# A nanobody against a MarR family regulator

The target is a DNA-binding transcriptional regulator of the MarR family, from Alicyclobacillaceae.

Target sequence: MMHSAISEEQVRTFEEVLTKLSRVLQAHSPIKRFGLTPTQAYLLRHLYQEGKTKASDLARVADLSPGAVTQVCDELVKMQMVERKRSQEDRRVVFHEITNKGFEILSGLQQERCNIARQLLTELGSEDAEQFIRLMGRVVEFMEMQPIERKTRQTTDISS

Starting nanobody, numbered sequentially rather than by an antibody scheme: QVQLVESGGGLVQAGGSLRLSCAASESISSFSVMGWFRQAPGPEREFVATILLKRGKAYYRNSVKGRFTISRDNAKNTVYLQMNNMKPEDTAVYYCAASRSKSAVFEFDFEYWGQGTQVTVSS

Predicted starting complex, target first:
Amino acid sequence: MMHSAISEEQVRTFEEVLTKLSRVLQAHSPIKRFGLTPTQAYLLRHLYQEGKTKASDLARVADLSPGAVTQVCDELVKMQMVERKRSQEDRRVVFHEITNKGFEILSGLQQERCNIARQLLTELGSEDAEQFIRLMGRVVEFMEMQPIERKTRQTTDISS
Amino acid sequence: QVQLVESGGGLVQAGGSLRLSCAASESISSFSVMGWFRQAPGPEREFVATILLKRGKAYYRNSVKGRFTISRDNAKNTVYLQMNNMKPEDTAVYYCAASRSKSAVFEFDFEYWGQGTQVTVSS
């Protein structure tokens, strides 16, 4: 038959819960405990997955200005989590690469994220956790298919 | 069914060397990351080394960096762990692990595991 109509109360409750969830997850994020900003953690993960990368490409994938990416990379280099390597083919080109220390921090961060997820899912119990993950997956798939109006960081940070 | 089989474990004197092998039942090029983990007496399994198979980039636990080397031989579908200058604290069961995910960075990210090989370092 037809899908049931979504009530206005359901819409309001969903928006309220989503807002609270975003704030609670951000407040419990281990990123700050590891001495990182979210942008720094994102760049470390990109460098791990894709390998050495030049600053212009990092700016593009992170949607940052050239000046902003330079500042973020300067901090990561100062923290010894990223190193700069000049291209042998074009000495004007500088690549950024994650260090072993950066990898260890990234690995520790992922472990803490999984520990937090384990705690949350354990509170739900196996059956509810399975359904929650499945429903979240459907929502993510739907949202990834939707056109995005390009604005700096508005679509990924509802609470700030 | 993916099978990983470790070999090369045993008893070694402190300061000595061992080479572990992990033979895969399929081409290791089908994985994104392979690595070695170890479990000493106690509850925790700890990261030792990983290799990103496409690029050949390796990462190490800080306490083994400079002493251990992970490598691969695609023709033999095998990953190796060369362990030099071994210390009593290296005593553990060593496990080979593999993942098809480029995001794999720690134990929970790996879906395929070997049965383990004992390494004992006597002082």

Every structure and outcome described here is a computed prediction, not an experimental measurement.

## Round 1: D109E

When D109E is put into the binder's CDR3, predicted affinity for the target falls. The aspartate only grazes target Q110, yet with glutamate the complex cannot be modelled reliably. The charge is unchanged, so the extra length may be awkward here, though so faint a contact explains little. The starting sequence remains the working design.

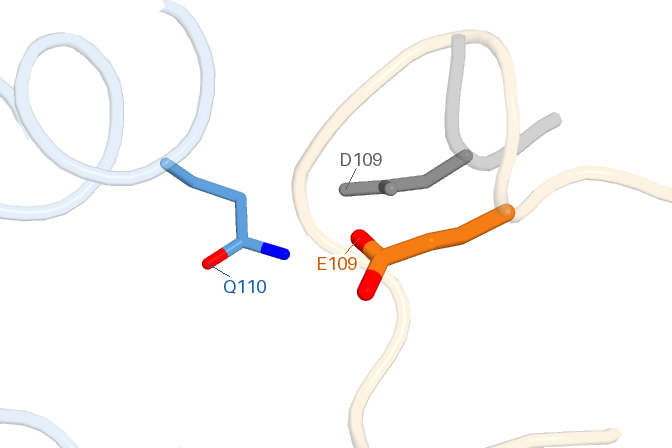
D109E near target Q110, with the old side chain in gray, the new one in orange and the target in blue. Throughout, dashed lines are the polar contacts of just the one model drawn; some don't hold up in repeat predictions, and the text doesn't count them.

## Round 2: A104W

Predicted binding after A104W, in CDR3, deteriorates sharply. The alanine hydrogen-bonds to target Y48 through its backbone, whereas the tryptophan variant finds no dependable placement. A backbone bond requires the loop to lie close to the target, which probably leaves too little room for an indole ring. Alanine stays.

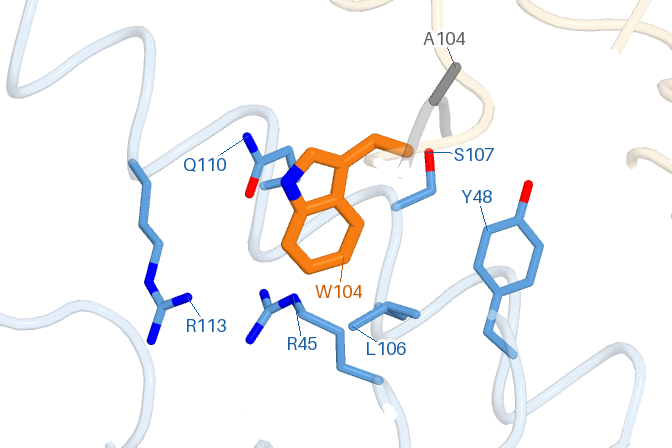
The A104W variant laid onto the earlier design's pose, among target R45, Y48, L106, S107, Q110 and R113.

## Round 3: L52N

The L52N variant is predicted to engage the target more strongly than the working design does. This CDR2 leucine rests against target Y48, while the asparagine keeps no lasting contact with the target, so the contacts do not explain the gain. A polar residue may better suit the loop's own conformation. L52N enters the working design.

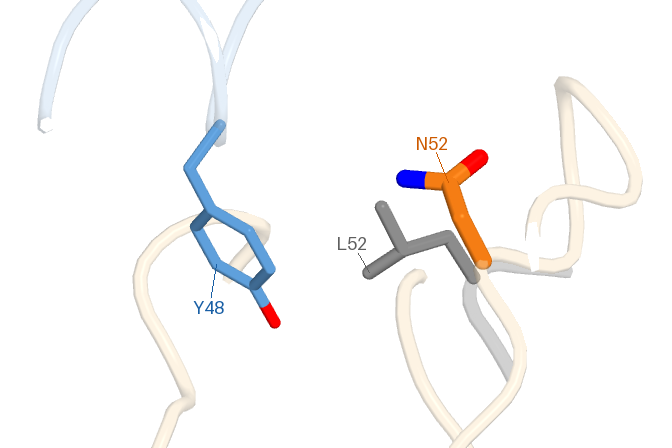
L52N beside target Y48.

## Round 4: Y59H

Modelling of Y59H against the target places it far below the working design. The CDR2 tyrosine lies across target Y48, I98 and F103, a patch of aromatic and aliphatic side chains. With histidine, the binder's position becomes uncertain. The smaller, more polar ring probably covers this patch poorly, and tyrosine is retained.

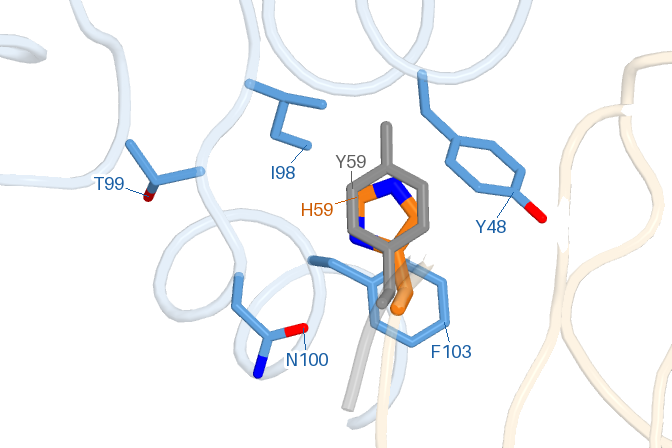
Y59H with target Y48, I98, T99, N100 and F103.

## Round 5: A104F

With A104F in the binder's CDR3, predicted affinity falls steeply. The alanine's backbone hydrogen-bonds to target Y48, but the variant yields no trustworthy complex in which to trace that bond. Phenylalanine fares as tryptophan does, strengthening the inference that a bulky ring does not fit here. The substitution is dropped.

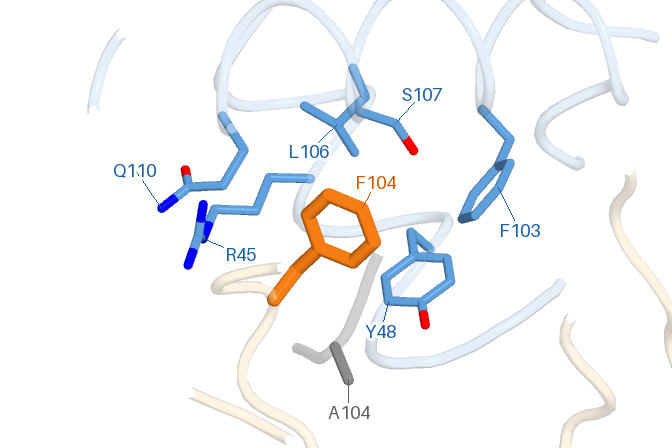
A104F among target R45, Y48, F103, L106, S107 and Q110.

## Round 6: R55S

Computed binding deteriorates greatly after R55S. The CDR2 arginine hydrogen-bonds to the backbone of target Y48 and Q49 and leans on target E50 and G51, where a helix gives way to a loop. Carbonyls exposed at a helix end are natural partners for arginine, and serine is probably too short to reach them. The variant has no well-defined binding mode, and arginine stays.

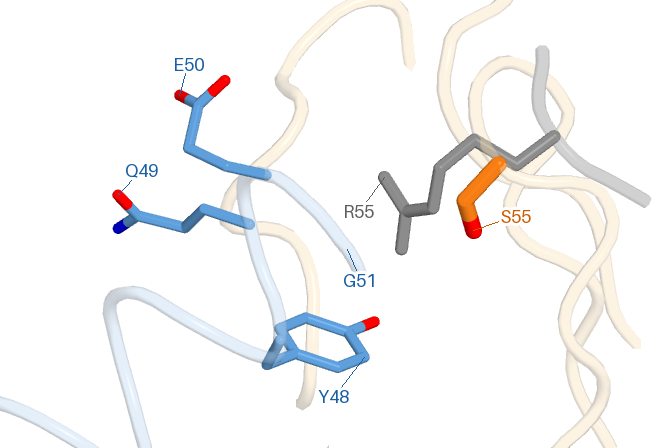
R55S beside target Y48, Q49, E50 and G51.

## Round 7: F106W and F108Y

The variant carrying F106W and F108Y, both in CDR3, is expected to engage the target about as strongly as the working design does. Binder W106 lies against the same helical target residues as the phenylalanine it replaces: Q110, Q111 and C114. At binder position 108, either ring only brushes target R118. These aromatic exchanges seem tolerated together, but neither is carried forward.

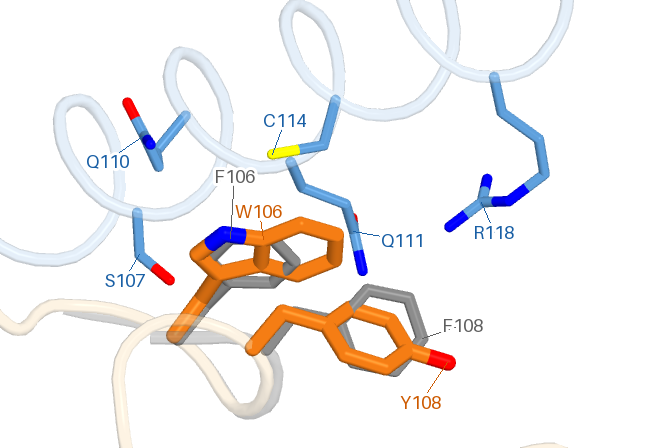
F106W and F108Y with target S107, Q110, Q111, C114 and R118.

## Round 8: Y59Q

The prediction for Y59Q places it far below the working design. The tyrosine covers target Y48, I98 and F103, whereas the glutamine variant cannot be positioned with confidence. Glutamine can form hydrogen bonds but offers no broad nonpolar face. Alongside the histidine result, this suggests that the patch needs such a face from CDR2. Tyrosine is kept.

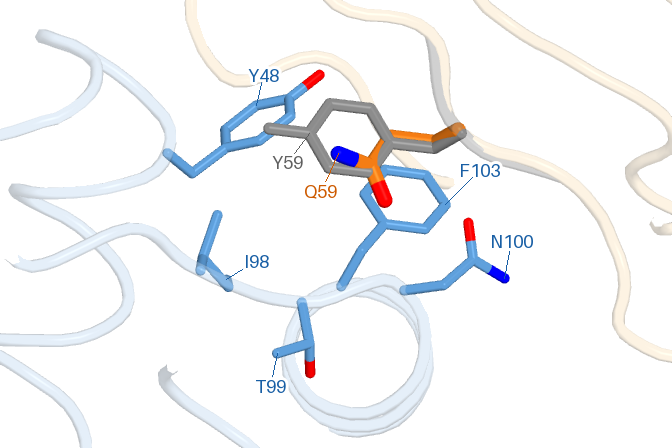
The Y59Q variant laid onto the earlier design's pose, with target Y48, I98, T99, N100 and F103.

## Round 9: V105I

When V105I is put into CDR3, predicted affinity rises. In the working design, the valine nestles among target Y48, F103, L106, S107 and Q110, and its backbone hydrogen-bonds to target S107. Isoleucine touches the same residues, although that hydrogen bond is no longer seen. Its additional carbon may fill the space more snugly. V105I joins L52N in the working design.

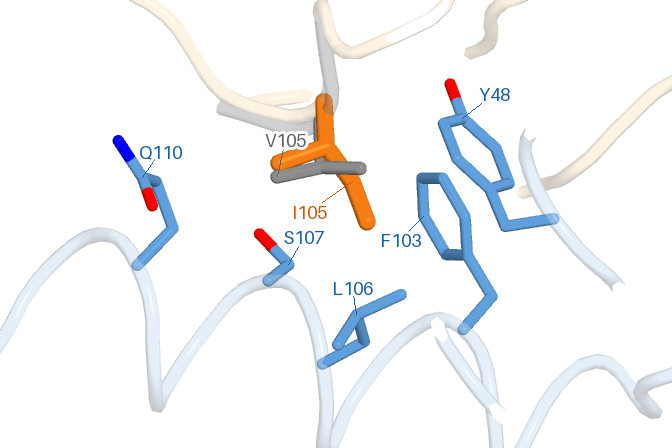
V105I among target Y48, F103, L106, S107 and Q110.

## Round 10: Y59V and F106N

Modelled binding after Y59V in CDR2 and F106N in CDR3 deteriorates severely. Binder V59 still meets target F103 but no longer reaches target Y48 or I98. Binder N106 trades the ring's contacts with target Q110, Q111 and C114 for contact and hydrogen bonds with target S107.

Elsewhere, binder R55 gains a salt bridge to target E50 but loses its hold on target G51 and the backbone of Y48 and Q49. The new polar contacts apparently cannot make up for these losses, though the cost cannot be divided between the substitutions. Both are discarded.

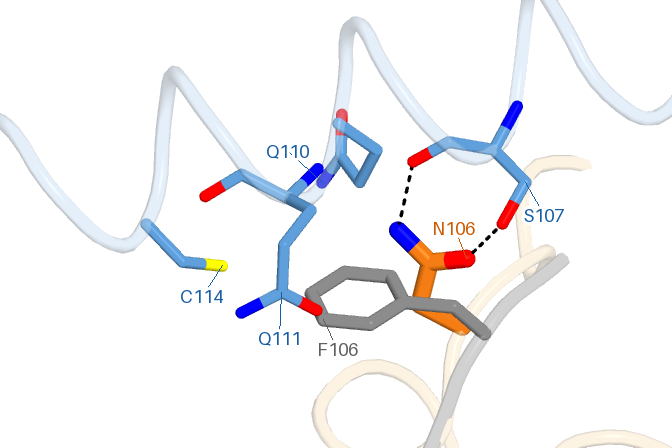
F106N with target S107, Q110, Q111 and C114.

## Round 11: I105F

The I105F variant is predicted to engage the target far less strongly than the working design does. The CDR3 isoleucine fits among target Y48, F103, L106, S107 and Q110, but phenylalanine leaves the arrangement of the complex unresolved. A site that accepts a compact, branched side chain is probably too tight for a rigid ring. Isoleucine stays.

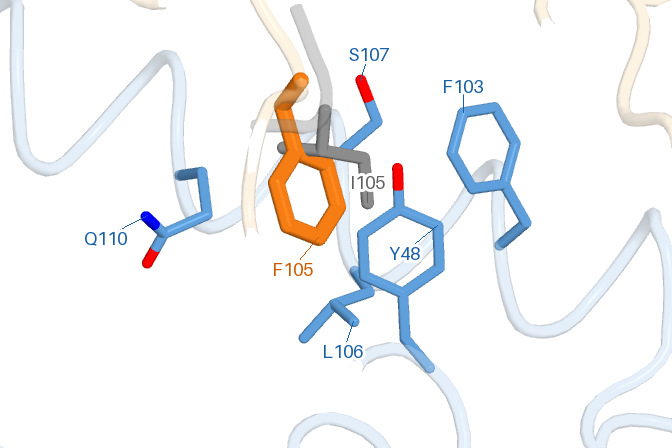
I105F with target Y48, F103, L106, S107 and Q110.

## Round 12: K57Y

Modelling places K57Y far below the working design. The CDR2 lysine forms a salt bridge with target E97, on a strand, despite the nearby positive charge of target K85. Tyrosine instead lies against target G51 and K52 and hydrogen-bonds to the latter's backbone. Binder R55 meanwhile loses its contact with target G51 and its bonds to the backbone of target Y48 and Q49.

Losing the salt bridge and disturbing the arginine probably outweigh any relief from charge repulsion. Lysine is retained.

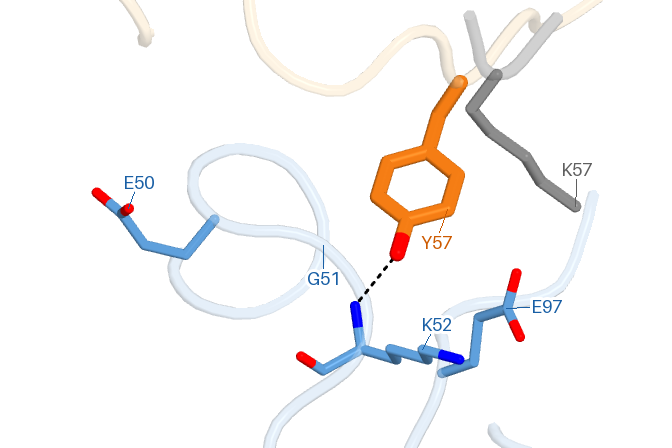
K57Y with target E50, G51, K52 and E97.

## Round 13: R55S

When R55S is put into the binder, now carrying V105I, predicted affinity falls steeply. This time the contacts can be read: serine only skims target G51, giving up the arginine's contact with target E50 and its bonds to the backbone of target Y48 and Q49. Binder K57 gains some packing against target E97, apparently too little to compensate. The working design is unchanged.

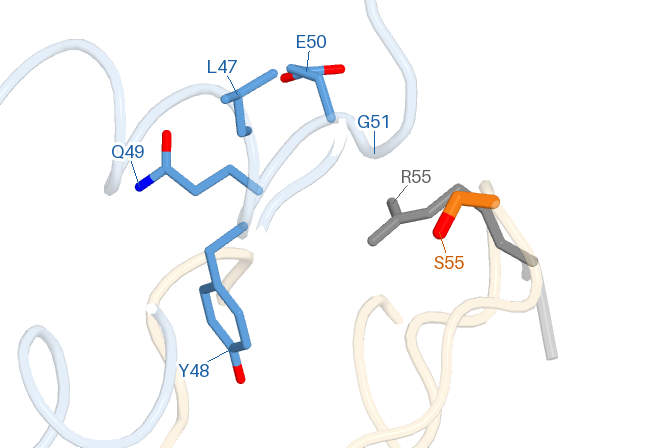
R55S beside target L47, Y48, Q49, E50 and G51.

## Round 14: K102E and A104P

Predicted binding after K102E and A104P, both in CDR3, deteriorates greatly. The lysine rests on target Q49 and pairs with the charge of target E50. Glutamate loses that salt bridge and scarcely reaches target Q49, while proline preserves the alanine's backbone bond to target Y48. Charge reversal is a plausible cause, but proline may also strain the loop, and this round cannot separate the two. Neither is kept.

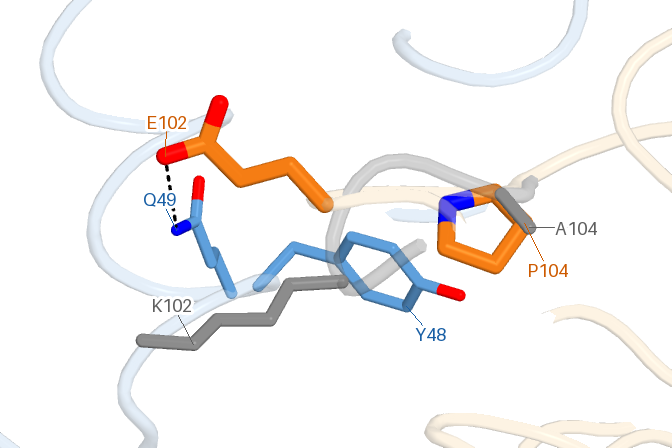
K102E and A104P near target Y48 and Q49, with the old binder laid onto the new pose.

## Round 15: R55G

The R55G variant is computed to engage the target much less strongly than the working design does. Glycine keeps none of the arginine's contacts along target Y48 to G51, although binder K57 again gains packing against target E97. As with serine, the likely problem is the absence of a long hydrogen-bond donor reaching from CDR2 to the helix end. Arginine remains.

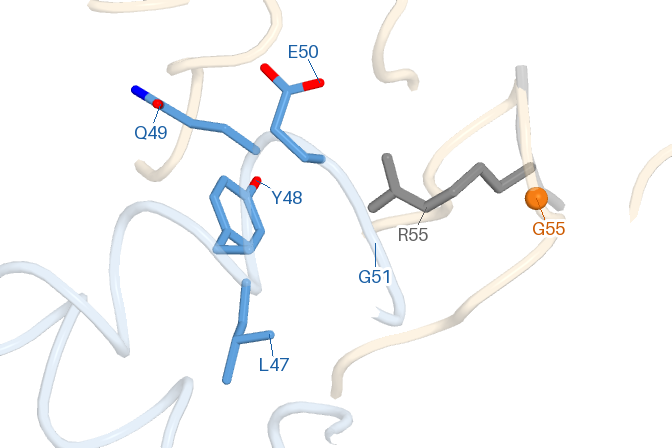
R55G beside target L47, Y48, Q49, E50 and G51.

## Round 16: K102Y

The prediction for K102Y places it far below the working design. The CDR3 lysine touches target Q49 and forms a salt bridge with target E50, while the tyrosine variant settles into no reliable orientation. This substitution stands alone, so it gives firmer evidence that the lysine matters, probably through its charge, though the ring's bulk may also hurt. Lysine stays.

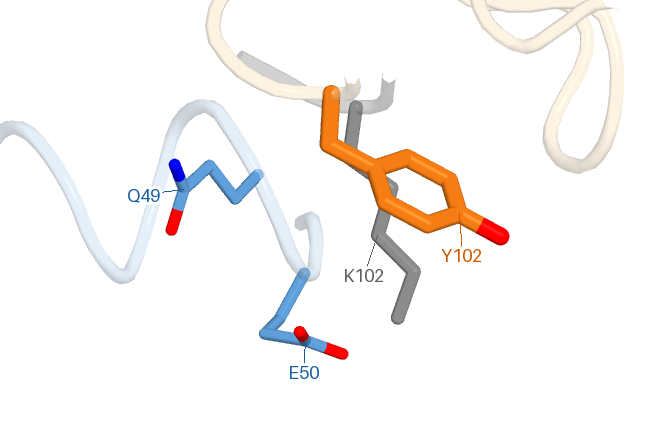
K102Y near target Q49 and E50.

## Round 17: I105T and D109T

When I105T and D109T are put into CDR3, predicted affinity rises. Binder T105 still rests against target Y48, F103 and S107. It gives up the isoleucine's packing with target L106 and Q110 but hydrogen-bonds to target S107 and Q110. Binder T109 settles against target Q110, which the aspartate only grazes.

Elsewhere, the backbone of binder S103 gains a hydrogen bond to target Q110, binder R55 adds one to the backbone of target E50, and binder K57 gains packing against target E97. Threonine combines a branched shape with a hydroxyl, which may suit this partly polar helix face, but neither substitution can be credited alone. Both are kept.

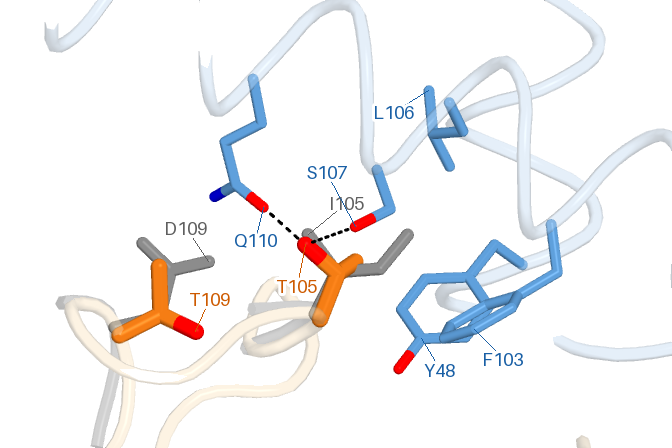
I105T and D109T with target Y48, F103, L106, S107 and Q110.

## The final design

The best design overall differs from the start by L52N, V105T (by way of isoleucine) and D109T. It is predicted to bind far better than the starting nanobody, and its interface is modelled with confidence.

Final sequence: QVQLVESGGGLVQAGGSLRLSCAASESISSFSVMGWFRQAPGPEREFVATINLKRGKAYYRNSVKGRFTISRDNAKNTVYLQMNNMKPEDTAVYYCAASRSKSATFEFTFEYWGQGTQVTVSS

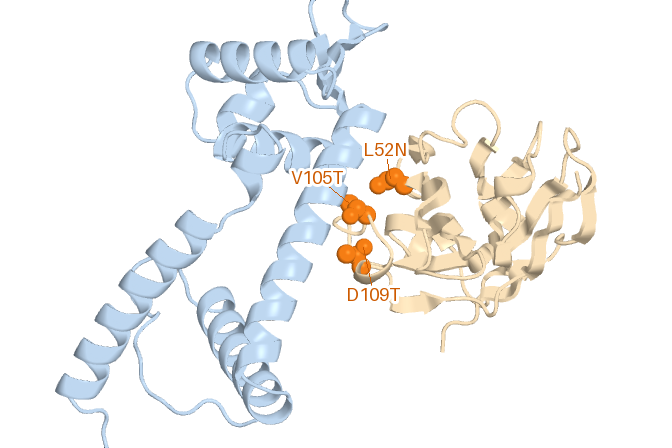
The whole final complex, with the target in pale blue, the binder in pale orange and the side chains that differ from the start as orange spheres.

## What this target wants from a binder

In CDR2, the predictions favor tyrosine at 59 to cover target Y48, I98 and F103, arginine at 55 to bond with the backbone at the target's helix end, and lysine at 57 to pair with target E97. Asparagine is preferred to leucine at binder position 52, for reasons the contacts do not reveal. Framework residues F47, Y60 and N62 meet target F103, N100 and E104 respectively, but their importance is untested.

In CDR3, the predictions favor lysine at 102 opposite target E50, a small alanine at 104 beside target Y48, and a compact, branched side chain at 105. Isoleucine surpasses valine there, and threonine does better still when paired with threonine at 109. At binder position 106, either phenylalanine or tryptophan can cover target Q110, Q111 and C114.

The predictions argue against bulky rings at binder positions 104 and 105, smaller side chains at 55 and 59, loss of the positive charge at 57 or 102, and glutamate at 109. New contacts are a poor bargain in these models when they come with the loss of binder R55's hold on the target backbone.